An antibody Fv against a Polaromonas ferredoxin

The surface this Fv covers on the non-heme iron oxygenase ferredoxin subunit from Polaromonas is built mostly from strands, with contributions from short helices and loops. Glutamates are scattered among its hydrophobic side chains, and the heavy and light chains each sit over a patch containing a phenylalanine.

Target sequence: MNNDWIKAAEVSEVESDGTFGVELGGQEICLYKLDDGIYATDGKCTHGDAYLAQGFIVEGSLIECPLHEGTFDIKTGAPTGAPCSVALKCHKVKVTDGVIYIHLDR

Starting Fv: VH: QVQLVQSGAEVKKPGASVKVSCKASGYTSDFYFMHWVRQAPGQGLEWMGEISLNNGETNYNEKFKSRVTMTRDTSTSTVYMELSSLRSEDTAVYYCARSKRYTYIDLWGQGTTVTVSS VL: DIQMTQSPSSLSASVGDRVTITCRASQGIARLLAWYQQKPGKAPKLLIYSASRLKTGVPSRFSGSGSGTDFTFTISSLQPEDIATYYCQQYLFKPWTFGQGTKLEIK

Numbering is sequential along each chain and follows no antibody scheme. At the start, CDR-H1 and CDR-H3 cover the target strand from F20 to L24, with CDR-H3 also reaching target E13, E28, Y51 and Q54. The light chain gathers around target F56 and extends to Q54, E64 and L67. All structures and binding effects here are computed, not measured, and may be mistaken.

1. The first design combines heavy-chain F31Q, F33Y and Y102H, and the modelled interface improves. Heavy-chain Q31 gives up packing against target A8 and L24, keeps F20 and V22, and adds a hydrogen bond to the E23 backbone, which a phenylalanine side chain cannot make. Heavy-chain H102 preserves the hydrogen bonds to target E28 and Q54, while position 33 has no steady contact before or after. Light-chain T56 also gains a hydrogen bond to target E15. The added polar contacts may explain the gain, though no substitution is tested alone. This becomes the working design.

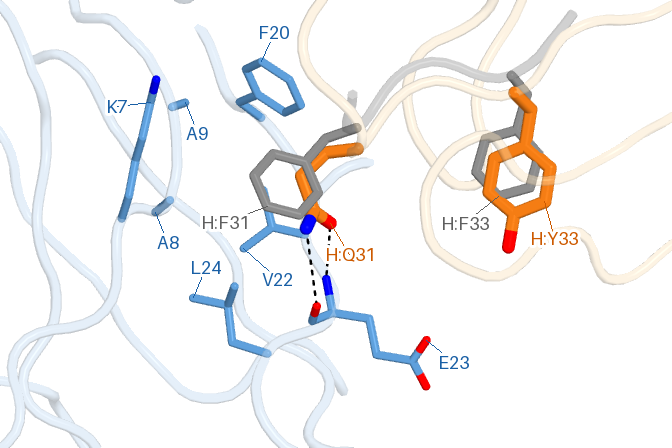
Heavy-chain F31Q and F33Y with target A8, F20, V22, E23 and L24; old side chains are gray, new ones orange and target residues blue. Each close-up shows one of several predicted models, with close polar atoms joined by dashes; some don't hold up in repeat predictions, and the text doesn't count them.

2. With heavy-chain Q31M and light-chain L32F and R53Y, predicted binding is much weaker. Methionine cannot reproduce the glutamine's hydrogen bond to the target E23 backbone, and the light-chain substitutions put rings where flexible side chains meet target Q54 and F56. The complex cannot be modelled reliably, so the new contacts are unknown.

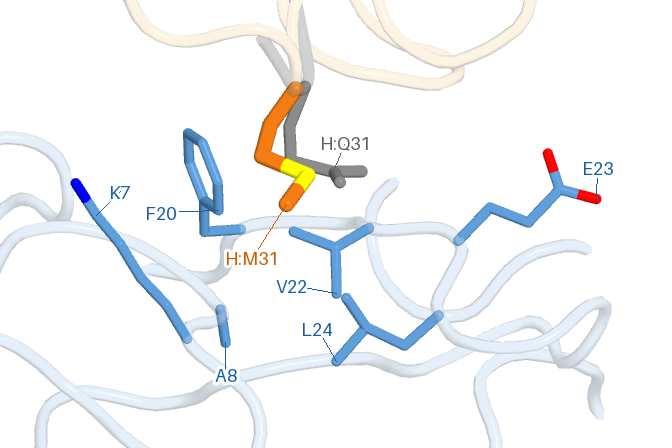
Heavy-chain Q31M with target F20, V22, E23 and L24.

3. Heavy-chain Y27N with light-chain R31A and S50M is predicted to be strongly deleterious. The short asparagine loses the tyrosine's hydrogen bond to target K7 and only grazes E10. Alanine removes the arginine's salt bridge to target E64 and its packing against F56. The methionine does reach target G55 as well as F56, but apparently this cannot offset the losses.

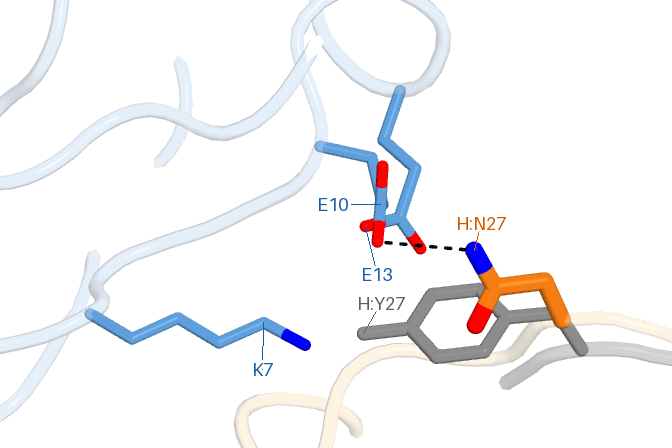
Heavy-chain Y27N with target K7, E10 and E13.

4. After heavy-chain R101I and light-chain L32V and S50D, the modelled interface deteriorates. The arginine lies along target G21, V22 and E23 and pairs with E23 and E28, whereas isoleucine touches only V22. The light-chain replacements keep their partners, target Q54 and F56. Heavy-chain T103 picks up target A53, but CDR-H1 loosens: its Y27 loses the bond to target K7, and its Q31 and Y32 leave target F20. That wider slippage may matter as much as the local change.

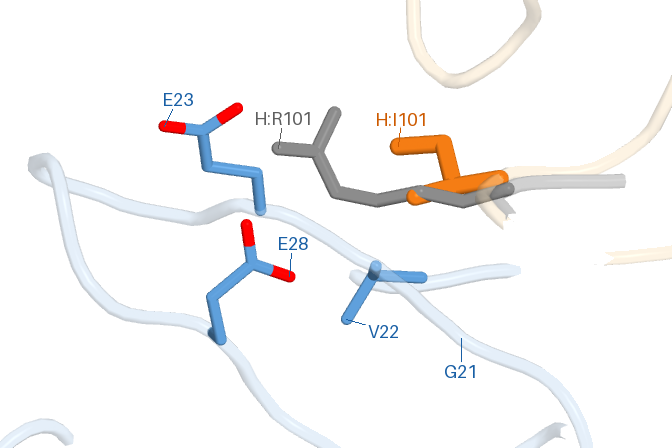
Heavy-chain R101I with target G21, V22, E23 and E28.

5. Heavy-chain Y32K, R101L and H102T make predicted binding far weaker. The tyrosine hydrogen-bonds to target E13 and rests against both E13 and F20, while lysine offers only a salt bridge to E13. Leucine retains just target V22, threonine drops the hydrogen bond to target E28, and heavy-chain Q31 comes off target F20. Uncovering F20 while removing the polar partners of E28 is a plausible cause.

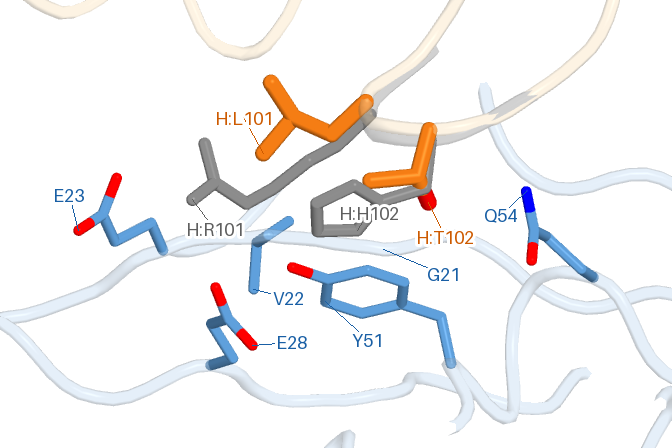
Heavy-chain R101L and H102T with target V22, E23, E28, Y51 and Q54.

6. The combination of heavy-chain Y27F, N54R and T103A is predicted to be deleterious. Lacking the hydroxyl, the phenylalanine cannot bond to target K7, and it also leaves E10, merely brushing E13. Alanine loses the threonine's contact with target Q54, and heavy-chain Y32 loses its hydrogen bond to target E13. The new arginine forms a salt bridge with target E23, which seems too little compensation.

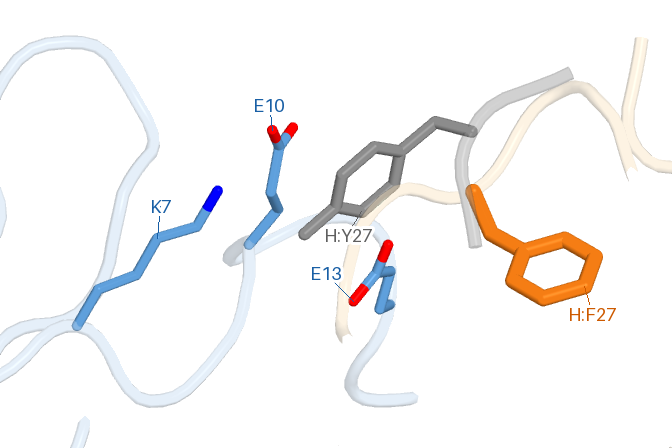
Heavy-chain Y27F with target K7, E10 and E13.

7. Heavy-chain Q31F comes with light-chain S52Y and L92I, and predicted binding is weaker. The restored phenylalanine spreads over target A8, A9, F20, V22 and L24 but forfeits the E23 backbone bond. The tyrosine settles against target F56 as light-chain R31 leaves it and gains a salt bridge to target E69; the isoleucine scarcely reaches target L67. Heavy-chain S29 gains a hydrogen bond to target E13, while heavy-chain Y27 and Y32 lose theirs. Broader packing appears not to repay the contacts given up.

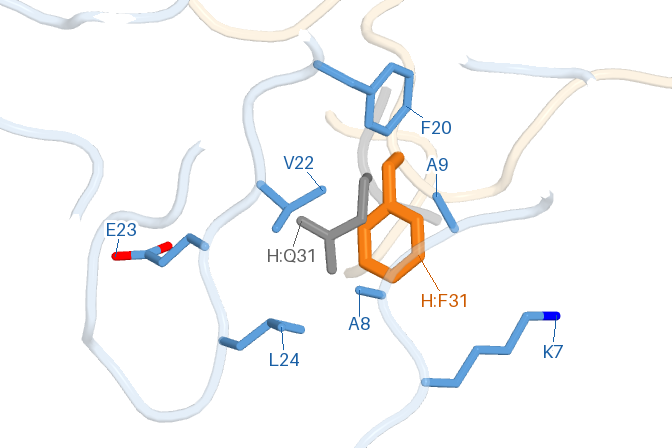
Heavy-chain Q31F with target A8, A9, F20, V22, E23 and L24.

8. With heavy-chain Y32W and K100G and light-chain L92E, the modelled interface deteriorates sharply. No dependable binding geometry emerges. In the working design, the tyrosine and lysine both engage target E13 and F20, and the leucine lies against target L67. Disturbing that pair while placing a charge beside a hydrophobic residue could undermine the hold of both chains.

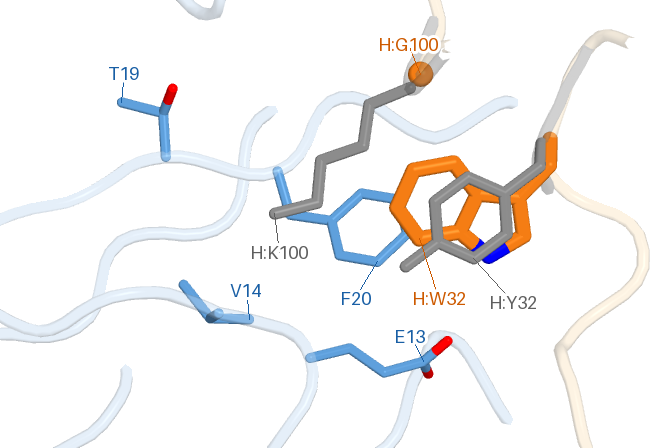
Heavy-chain Y32W and K100G, laid onto the working design's pose, with target E13, V14, T19 and F20.

9. Light-chain A30M, S50L and R53L are together predicted to be highly deleterious. The original alanine sits at the edge of target P66 and L67, and the serine and arginine both contact target F56. Larger side chains at light-chain 30 and 50 might crowd this patch, but the Fv's placement is too uncertain to tell.

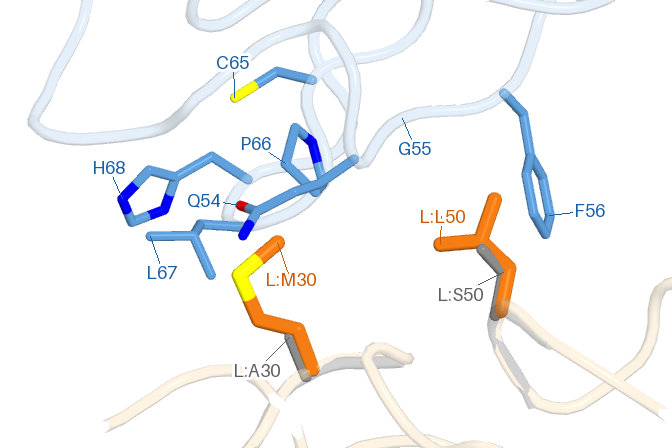
Light-chain A30M and S50L, superposed on the working design's pose, with target Q54, F56, P66 and L67.

10. Heavy-chain Q31F and H102Y, both reversions, are joined by heavy-chain D106P, and predicted binding falls a long way. Phenylalanine again trades the target E23 backbone bond for wider packing, while tyrosine matches the histidine's contacts. Heavy-chain S29 gains a hydrogen bond to target E13, but those from heavy-chain Y27 to target K7 and light-chain T56 to target E15 disappear. Heavy-chain 106 has no steady target contact in either form. Proline may distort the base of CDR-H3, though the contacts cannot establish that.

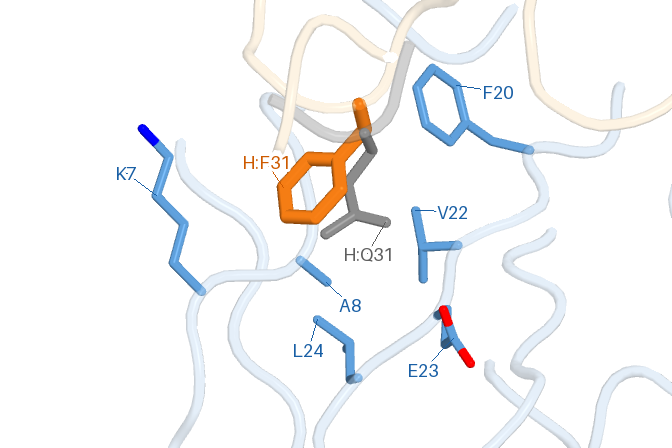
Heavy-chain Q31F with target A8, F20, V22, E23 and L24.

11. Heavy-chain Y32E and N54A with light-chain S50T give much weaker predicted binding. Glutamate puts a negative charge close to target E13, where tyrosine supplied a hydrogen bond, and neither heavy-chain 31 nor 32 now covers target F20. Alanine loses only a marginal contact with target E23, and threonine stays against target F56. Repulsion and lost aromatic packing are therefore the likeliest explanation.

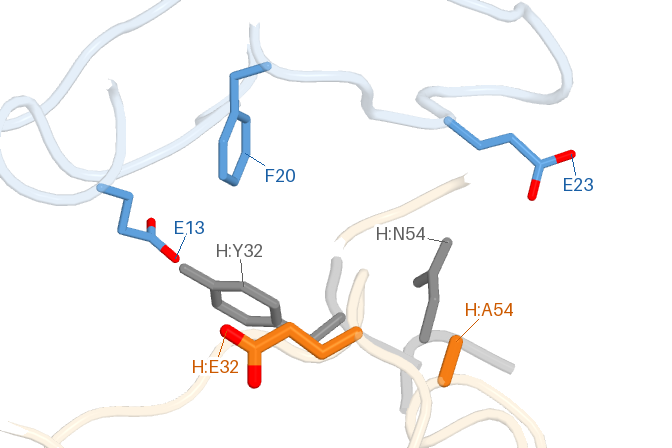
Heavy-chain Y32E and N54A with target E13, F20 and E23.

12. Light-chain S52D, R53Y and Y91P cause the modelled interface to deteriorate severely. Of the old side chains, the arginine lies against target F56, while the serine and tyrosine only skim target F56 and Q54, respectively. Proline could reshape CDR-L3, and aspartate may suit this acidic target poorly, but without a trustworthy model of the complex both ideas remain conjecture.

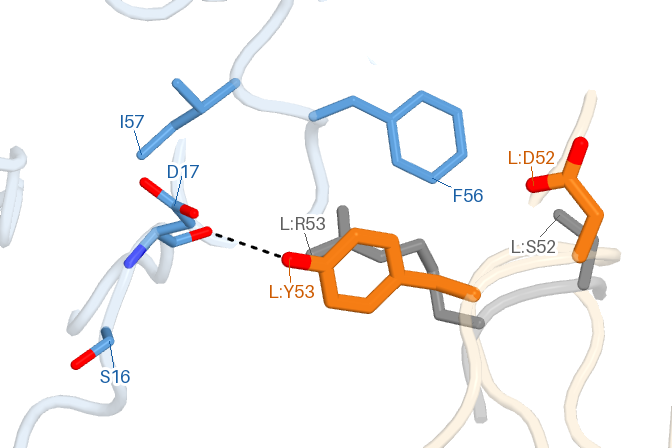
Light-chain R53Y and S52D with target S16, D17, F56 and I57.

13. The consecutive light-chain substitutions A30I, R31G and L32Q are predicted to be very deleterious. The Fv finds no convincing position on the target. Glycine necessarily removes the side chain that spans target F56 and E64, and glutamine makes the residue facing target Q54 polar, so CDR-L1 may lose much of its hold.

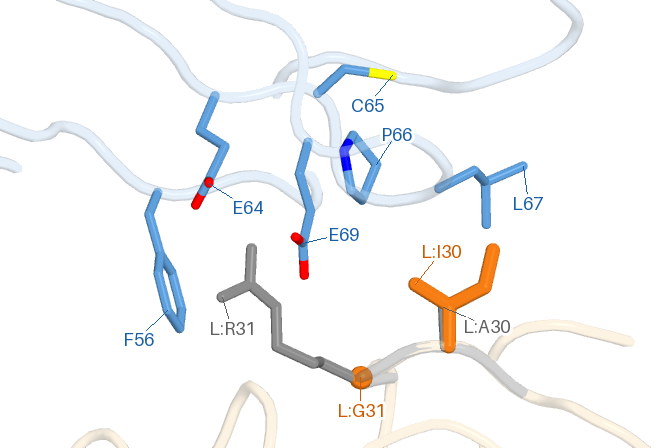
Light-chain R31G and A30I, laid onto the working design's pose, with target F56, E64, P66 and L67.

14. For light-chain L32F, S50E and L92V, predicted binding is far weaker. The original residues contact target Q54, F56 and L67, respectively, and their replacements cannot be placed with confidence. Extra bulk near Q54, a charge near F56 and a shorter reach toward L67 could each contribute.

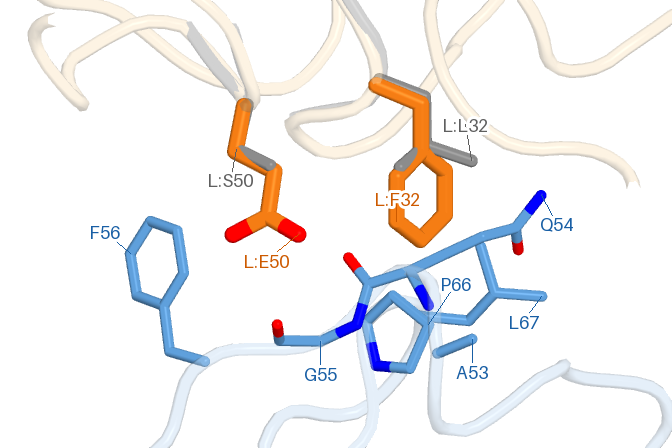
Light-chain L32F and S50E, superposed on the working design's pose, with target Q54, G55, F56 and L67.

15. Heavy-chain D30N, R101L and T103I are together predicted to be beneficial. Leucine gives up the arginine's salt bridges but lies against target G21, V22 and E28, a fuller fit than it achieves in design 5, where heavy-chain Y32 and H102 are also replaced. Isoleucine keeps the threonine's contact with target Q54 and offers more nonpolar surface. Heavy-chain 30 has no steady contact either way, although removing its negative charge may help near an acidic surface. The individual contributions cannot be separated, and all three substitutions enter the working design.

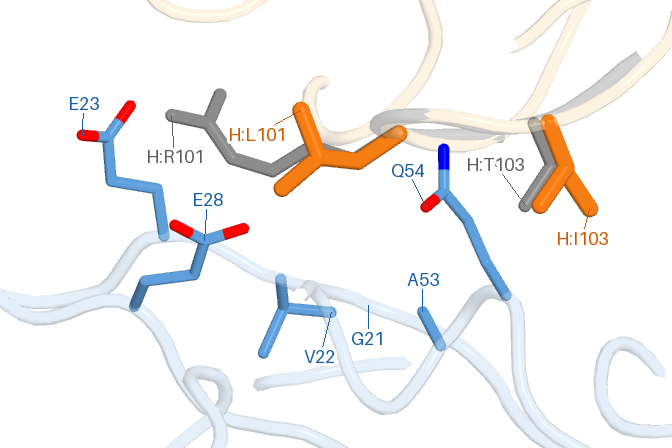
Heavy-chain R101L and T103I with target G21, V22, E23, E28, A53 and Q54.

Design 15 is the best overall, with a confidently modelled interface and much stronger predicted binding than the start. It carries heavy-chain D30N, F31Q, F33Y, R101L, Y102H and T103I, and its light chain is unchanged.

Final Fv: VH: QVQLVQSGAEVKKPGASVKVSCKASGYTSNQYYMHWVRQAPGQGLEWMGEISLNNGETNYNEKFKSRVTMTRDTSTSTVYMELSSLRSEDTAVYYCARSKLHIYIDLWGQGTTVTVSS VL: DIQMTQSPSSLSASVGDRVTITCRASQGIARLLAWYQQKPGKAPKLLIYSASRLKTGVPSRFSGSGSGTDFTFTISSLQPEDIATYYCQQYLFKPWTFGQGTKLEIK

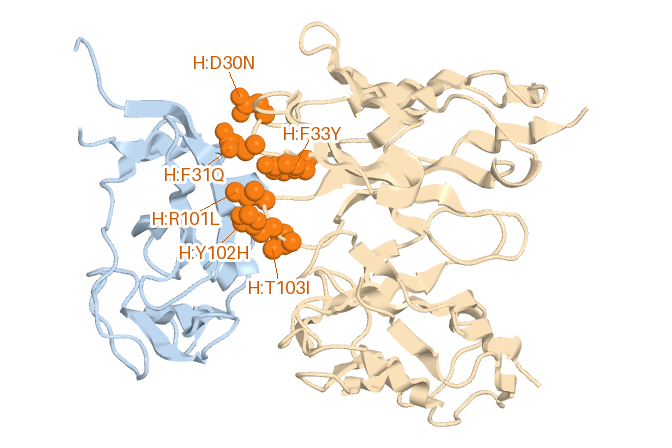
The whole final complex, with the target pale blue, the binder pale orange and side chains that differ from the start as orange spheres.

Against this target, the predictions favor heavy-chain side chains that both pack and hydrogen-bond: Y27 at target K7 and E10, Q31 along target F20, V22 and E23, Y32 and K100 at target E13 and F20, and H102 among target E28, Y51 and Q54. With those in place, aliphatic residues suit heavy-chain 101 and 103, and salt bridges from 101 are dispensable. In the light chain, they favor the original residues: R31 and K55 supply positive charge to target E64 and E15, R31, R53 and the small S50 surround target F56, and L32 and L92 cover target Q54 and L67.

The predictions argue against an acid beside target E13, uncovering target F20, losing the hydrogen bond to target K7, and introducing glycine or proline into the binding loops. Every design with a light-chain substitution also has weaker predicted binding. Because the substitutions always come in groups, these preferences are firmer for the combinations than for any single residue.